# A nanobody on the UPF0301 protein KDC79_15950

The starting design is a 126-residue nanobody that meets its target, the Cytophagales UPF0301 protein KDC79_15950, mainly through CDR3. That loop lies across aromatic target side chains and pairs its backbone with a strand, while CDR1 and CDR2 touch neighbouring loops. All structures here are modelled, so every effect on binding is a prediction rather than a measurement.

Target sequence: MDNLFFNYKNENIPEKGCLLVSEPHLPDYNFERSVILLCEHSDEGSFGFVLNKMAEMSLSGIMSNAKGLDFPVGVGGPVERNTLHFLHRNNKDLEMSTPITDTIFWGGDYEQVTDRLRFGDAAEEDFLFFVGYSGWSSGQLEEEIANNSWIVFPKATEQLVFNTRKNILWKEVLNKMGGRFSVYANYPSDPRLN

Starting nanobody: QVQLVESGGGLVQAGDSLRLSCAASGRTFSDYLMGWFRQALGKEREFVAVISWSGRRTYYTDSVKGRFTISRDNAKNTVYLQMNSLKPEDTAVYYCARVLTRLLRGPTLGFFVNYWGQGTQVTVSS

Predicted structure:
């Protein structure tokens, strides 16, 4: 049990729109059993959001223009937690958003978003809000993957990002990868337990 | 790898026009917002203009509205800033930027930038 994730060979390369799945016993508290949507990957570094960790505040508690919008907010990572971000689907005409995949978009005009949500022109389940983000400097993500800190799931889907409950997401992604990854999905969270 | 190279700066007189260009190298130019920022001597870098990846949407800081126009040509991987009716207070180093998204930092609307150009000097004499 103590050697369960060494010598894992990651055949998938990190790209914008992939998921990074933490190895079962990653010691970093901020990323324990986390799934990250990689929103940018370039020679200047990489950026993404942890999908399955929640903040204690709602959108209305963070954003003054969001009165009455009591939507959950995730913790996207430890970097710049005073910044607010969002991902969306089914709202391809939102101004100033950036495509992550064919169907998943990053950001846009905050007033347009709050108006649509307030007046029912957009569905709450089509948005994910985050404070902070996860960041890697140039070459850092590649090193962490080479050291088996992250398993790469090559193409995020809307279902995984928007429709999978947070408490099962890590296991669900590993199960969708199949093979030995399904075995990892059943590992105990504390490696000292037998 | 992405490089942004600005050109078109120079010394002009108040009331003149200049057109700045920014050539982007690397792939995926058409996937990103592009922007212009400027930094006057002794001041913080400030936002000037941003354009959506399709070119259909633009946003400007108040002090340049009606005088400056941002545009892009995705076939040439180039973004432009047409600057008309220039004023001495427009004097600055102008930076091209690849913008990942808009963001809120506290109560302030800002931009998440991952690549900056080297800058081009614009000097407007009275």
């Amino acid at each position: 049990m103590d050697n369960l994730f060494f010598n894992y060979k990651n055949e998938n390369i990190p790209e914008k729109g992939c998921l990074l799945v933490s190895e079962p016993h990653l010691p970093d508290y901020n990323f324990e059993r986390s799934v990250i949507l990689l929103c940018e990957h370039s020679d200047e570094g990489s950026f993404g959001f942890v999908l399955n960790k929640m903040a204690e505040m709602s959108l209305s508690g963070i954003m003054s223009n969001a009165k009455g919008l009591d939507f959950p907010v995730g913790v996207g990572g430890p970097v710049e937690r005073n910044t607010l971000h969002f991902l969306h689907r089914n709202n391809k005409d939102l101004e100033m958003s950036t495509p992550i995949t064919d169907t998943i978009f990053w950001g846009g005009d905050y007033e347009q978003v709050t108006d649509r949500l307030r007046f029912g022109d957009a569905a709450e389940e089509d948005f994910l809000f985050f404070v902070g983000y996860s960041g890697w400097s140039s070459g850092q993500l590649e090193e962490e993957i080479a050291n088996n800190s992250w398993i790469v799931f090559p193409k995020a889907t809307e279902q995984l990002v928007f429709n999978t409950r947070k408490n099962i997401l890590w296991k669900e992604v590993l199960n969708k990868m199949g093979g030995r990854f399904s075995v990892y999905a059943n590992y105990p969270s504390d490696p000292r337990l037998n | 790898q992405v490089q942004l190279v600005e050109s078109g700066g120079g010394l002009v007189q108040a009331g003149d026009s200049l057109r700045l260009s920014c050539a982007a190298s690397g792939r995926t130019f058409s996937d990103y917002l592009m922007g212009w920022f400027r930094q006057a001597l002794g001041k913080e870098r400030e936002f000037v203009a941003v354009i959506s990846w399709s070119g259909r949407r633009t946003y400007y800081t108040d002090s340049v509205k009606g005088r400056f126009t941002i545009s892009r040509d995705n076939a040439k991987n180039t973004v432009y800033l047409q600057m008309n009716s220039l004023k001495p207070e427009d004097t600055a180093v102008y930076y091209c930027a690849r913008v990942l998204t808009r963001l809120l930092r506290g109560p302030t609307l800002g931009f998440f930038v991952n690549y900056w150009g080297q800058g081009t000097q614009v000097t407007v004499s009275s």

Numbering runs sequentially along each chain, without an antibody scheme. Each step makes substitutions in the reference, the best nanobody so far. Target residues are always marked as such.

## The CDR3 core and its CDR1 flank

The first step makes L103W and L104Y. L103 rests on target H85, while L104 packs against target M63, L84 and Y110 and hydrogen-bonds backbone to backbone with target L84. Predicted binding is weaker. W103 adds contact with target T83, and Y104 bonds to the target backbone, but its packing on target M63 and L84 is gone. The new contacts may not repay that loss.

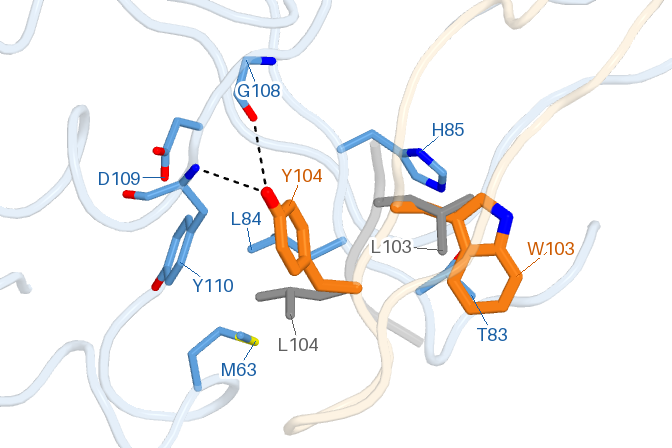
L104Y and L103W near target M63, L84, H85 and Y110, with old side chains gray, new ones orange and target residues blue. In every panel, a dashed line is a polar contact in that particular model; the description keeps to bonds found in a majority of the models.

Next come D31Y, where the aspartate grazes target K16, T98 and P99, and L104I, at the leucine against target M63, L84 and Y110. The result is a large predicted loss. Y31 finds no steady partner and I104 keeps the leucine's partners, so the contacts do little to explain it.

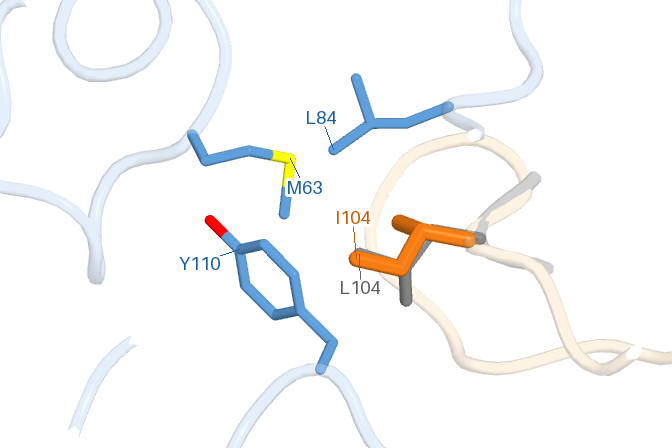
L104I beside target M63, L84 and Y110.

L33F and R98W replace a leucine lying on target M96 and an arginine salt-bridged to target E40. The pair is predicted to impair binding severely. The model cannot place the nanobody reliably; added bulk and the missing salt bridge are both plausible causes.

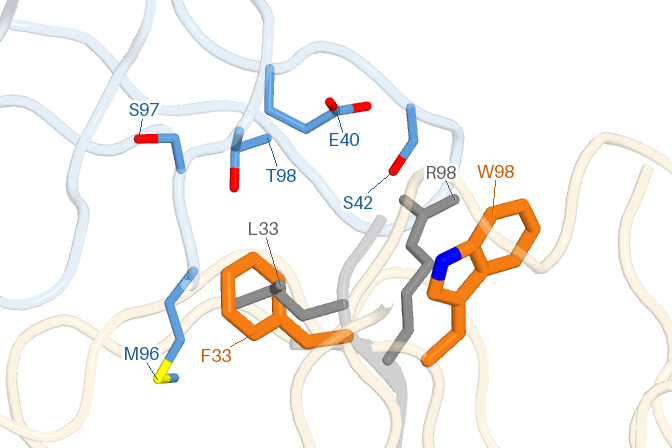
L33F and R98W with target E40 and M96.

D31Y, at the lightly engaged aspartate, is now paired with L100E. L100 packs on target E40, F47 and W106, and its backbone bonds to target T98. Predicted binding is much weaker, and no dependable pose emerges. A carboxylate probably suits neither the aromatic rings nor the nearby acid, although D31Y may contribute.

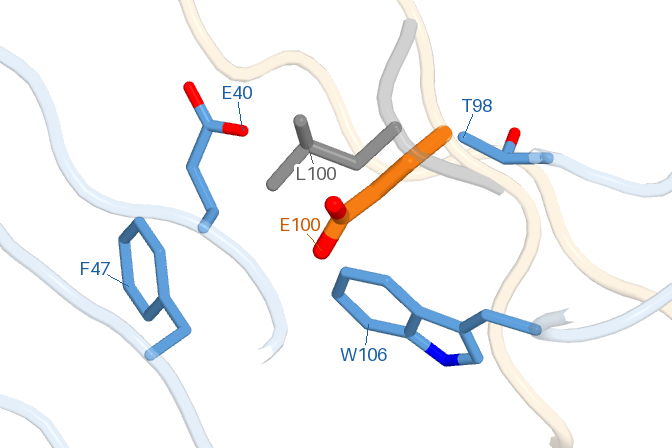
L100E, laid onto the earlier design's pose, among target E40, F47, T98 and W106.

## Polar contacts and hydrophobic anchors

T58Q alters a CDR2 residue that brushes target M96, and R105H an arginine that bridges to target E80 and packs on target T83. This brings a predicted loss. Q58 has no steady contact, and H105 only skims target N82 and T83. Shorter and mostly uncharged, histidine probably cannot replace the salt bridge.

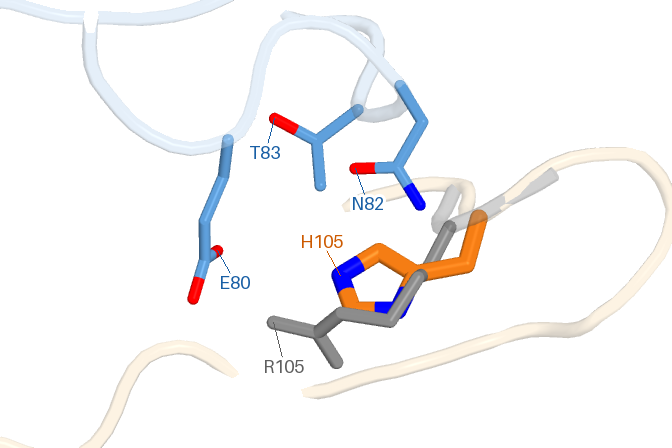
R105H near target E80, N82 and T83.

R102Q and N114D change an arginine resting on target M96 and an asparagine hydrogen-bonded to target E40. Together they are predicted to impair binding. Q102 packs on target Y110 and bonds to its backbone, while D114 puts a negative charge near target E40. Repulsion is conceivable, but this step cannot separate the two effects.

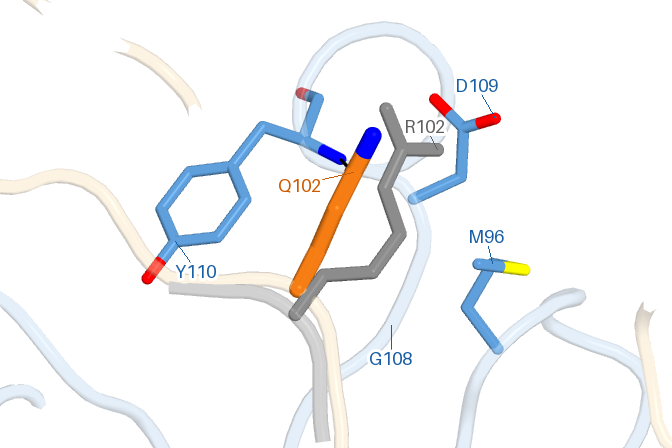
R102Q with target M96, D109 and Y110.

L100F and L109F put rings in place of leucines, the first against target E40, F47 and W106, the second against target Y110. A large predicted loss follows, with the binding mode left uncertain. The space around position 100 may be too tight for phenylalanine, though L109F could also be responsible.

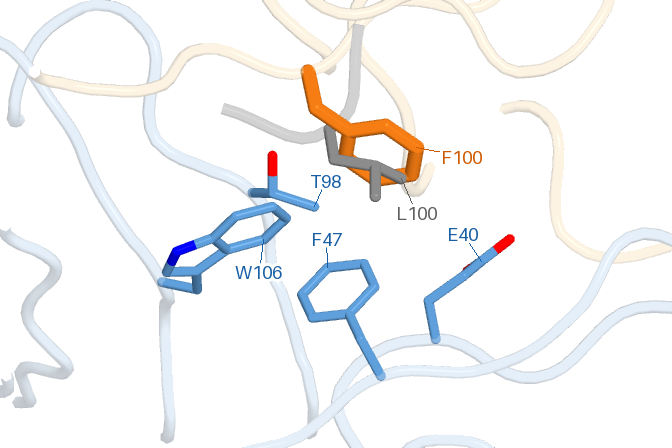
L100F among target E40, F47, T98 and W106.

L33A and L104S shorten the leucine on target M96 and the one against target M63, L84 and Y110. Predicted binding is far weaker. The complex has no trustworthy pose, plausibly because hydrophobic surface is removed at two separate sites.

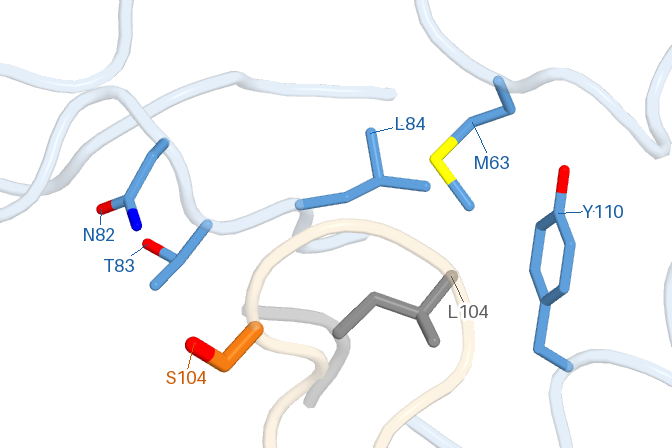
L104S near target M63, L84 and Y110.

## The tip of CDR3

R102M replaces the arginine on target M96, and P107D a proline with no steady target contact. The pair is predicted to improve binding and becomes the reference. M102 packs on both target M96 and Y110, and D107 hydrogen-bonds to the side chain and backbone of target S64. In CDR2, R57 gains a salt bridge to target D109. A flexible nonpolar chain likely suits the methionine and tyrosine, while aspartate offers hydrogen bonds that proline cannot.

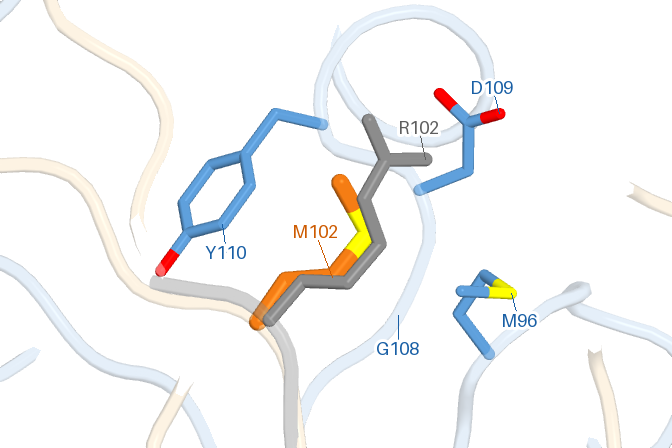
R102M with target M96, D109 and Y110.

S52N and L104D change a serine now bonded to target E95 and the leucine against target M63, L84 and Y110. They give a large predicted loss. N52 trades its hydrogen bond for packing on target M96. D104 keeps only target Y110 and loses the backbone pairing, which suggests that a short, charged side chain fits this hydrophobic site poorly.

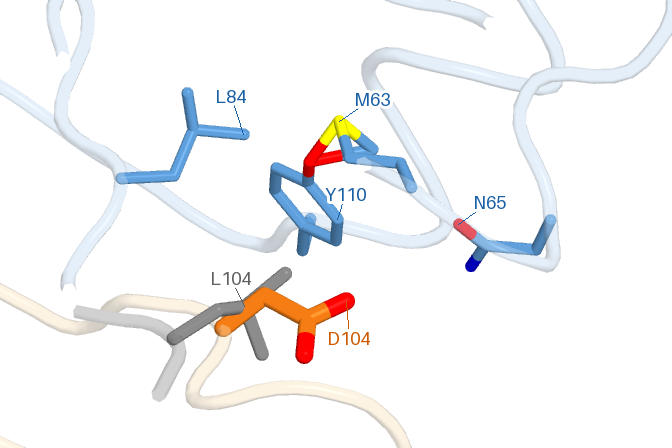
L104D beside target M63, L84 and Y110.

G106N is combined with N114D. The glycine by now makes only glancing contact with target N82, and N114 bonds to target E40. Predicted binding is stronger, and both substitutions are carried forward. N106 packs on target N82 and bonds to it through backbone and side chain, while Y32 regains a bond to target E40. D114 again sits near that like charge, so N106 is the likelier source of the gain, though neither is tested alone.

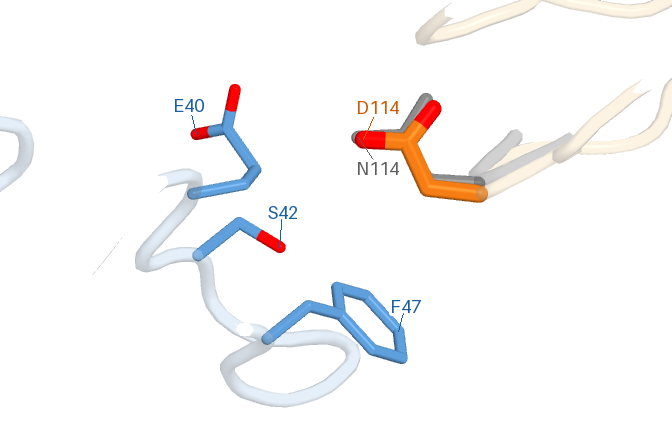
N114D near target E40, S42 and F47.

M102Q and D107P replace the methionine on target M96 and Y110 and the aspartate bonded to target S64. The predicted loss is large. Q102 still touches target M96 but exchanges packing on target Y110 for a bond to its backbone. P107 has no steady partner, and N106 loosens its hold on target N82. The contacts at positions 102, 106 and 107 may support one another.

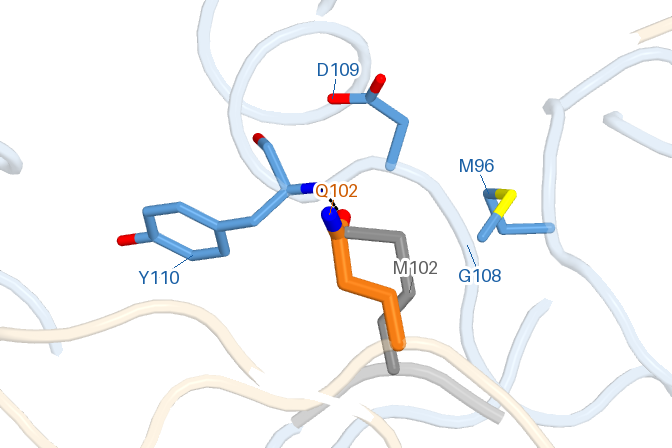
M102Q with target M96, D109 and Y110.

## The aromatic patch and the rim

L33W enlarges the leucine on target M96, and F112W the ring packed against target F47, H85, W106 and Y133. This step is predicted to impair binding greatly. Both tryptophans keep the same partners, but Q1 loses target D43 and Y115 loses target S42. The extra bulk may shift the nanobody enough to loosen that edge.

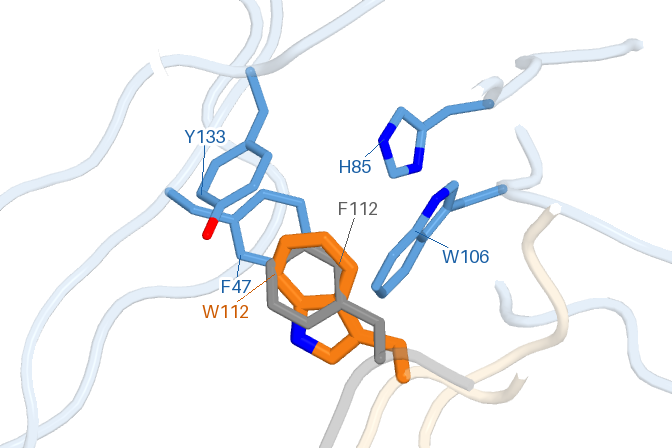
F112W among target F47, H85, W106 and Y133.

T58A changes a threonine now without steady contact, and L100I the leucine on target E40, F47 and W106. Predicted binding is essentially unchanged, and the reference stays. A58 remains unengaged, and I100 preserves the packing and the backbone bond to target T98. Unlike glutamate or phenylalanine, isoleucine matches leucine in both size and character, which probably explains the tolerance.

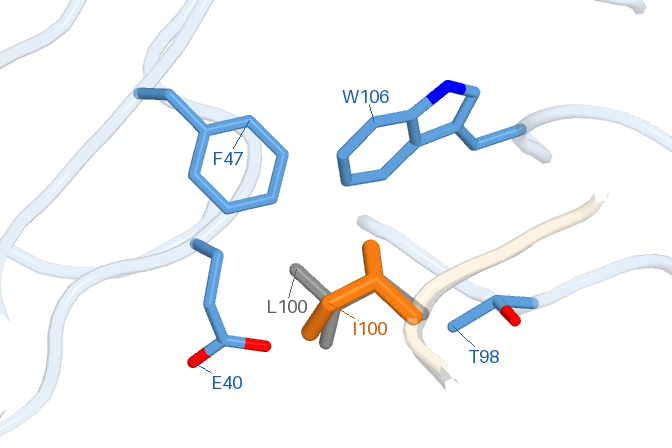
L100I among target E40, F47, T98 and W106.

Y32V removes a tyrosine that bonds to target K16 and E40 and packs on target T98. It comes with L104R, at the leucine against target M63, L84 and Y110. The outcome is a predicted loss. V32 makes no steady contact, while R104 retains the backbone pairing but no longer packs on target L84. Arginine's long stem may partly mimic leucine, whereas valine cannot supply the tyrosine's hydrogen bonds.

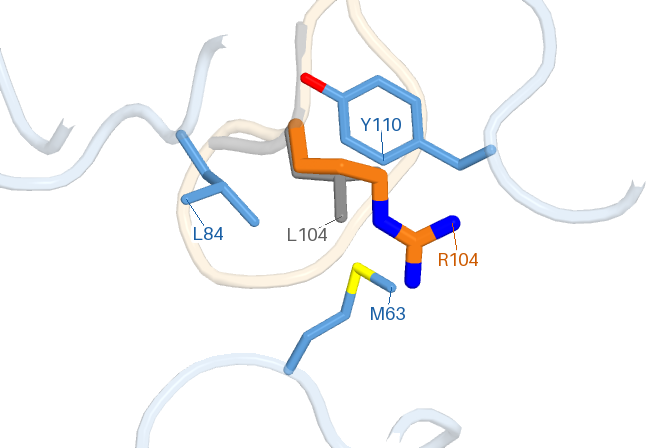
L104R beside target M63, L84 and Y110.

W53S replaces a tryptophan that now just brushes target S97, and T108E a threonine with no steady partner. There is a predicted gain, and this design becomes the reference. S53 is equally marginal and E108 stays unengaged, so direct contacts do not explain the improvement.

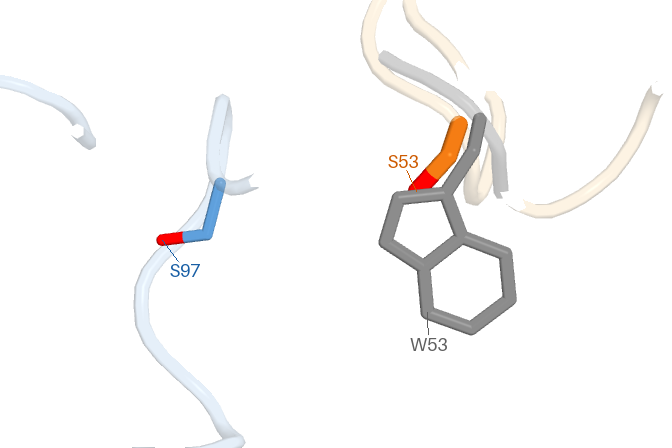
W53S near target S97.

## What the target asks of a binder

The best design overall carries W53S, R102M, G106N, P107D, T108E and N114D. Its modelled interface is confident, and its predicted binding is far stronger than that of the starting nanobody.

Final nanobody: QVQLVESGGGLVQAGDSLRLSCAASGRTFSDYLMGWFRQALGKEREFVAVISSSGRRTYYTDSVKGRFTISRDNAKNTVYLQMNSLKPEDTAVYYCARVLTMLLRNDELGFFVDYWGQGTQVTVSS

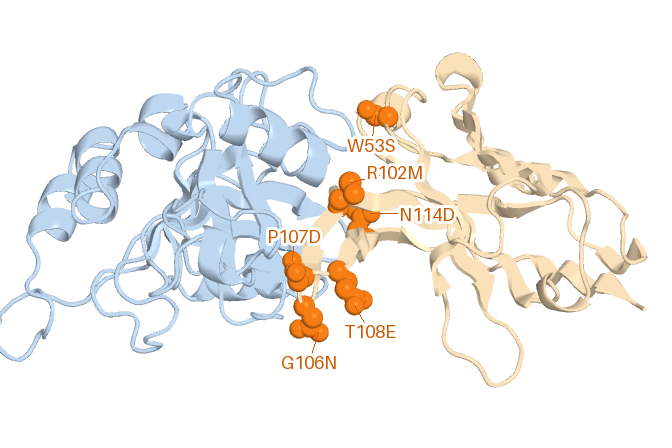
The whole final complex, with the target pale blue, the nanobody pale orange and side chains that differ from the start as orange spheres.

Because substitutions come in pairs, preferences at single positions remain inferences. The predictions favor a hydrophobic core of moderate size: leucine or isoleucine at 100 and phenylalanine at 112 on the aromatic patch around target F47 and W106, with L33 and M102 on target M96. They also favor leucine at 104, against target M63, L84 and Y110; every design that replaces it has weaker predicted binding.

Around that core, they favor polar side chains with definite partners: Y32 and R98 for target E40, R105 for target E80, N106 for target N82 and D107 for target S64. D114 is tolerated beside target E40, but is not shown to help.

The predictions argue against larger rings at 33, 100 and 112, acids at 100 and 104, and shortening the leucines at 33 and 104. Tyrosine at 31 and glutamine at 102 also appear only in designs with predicted losses. The predicted gains come from keeping the core leucines and phenylalanine while changing the residues around them.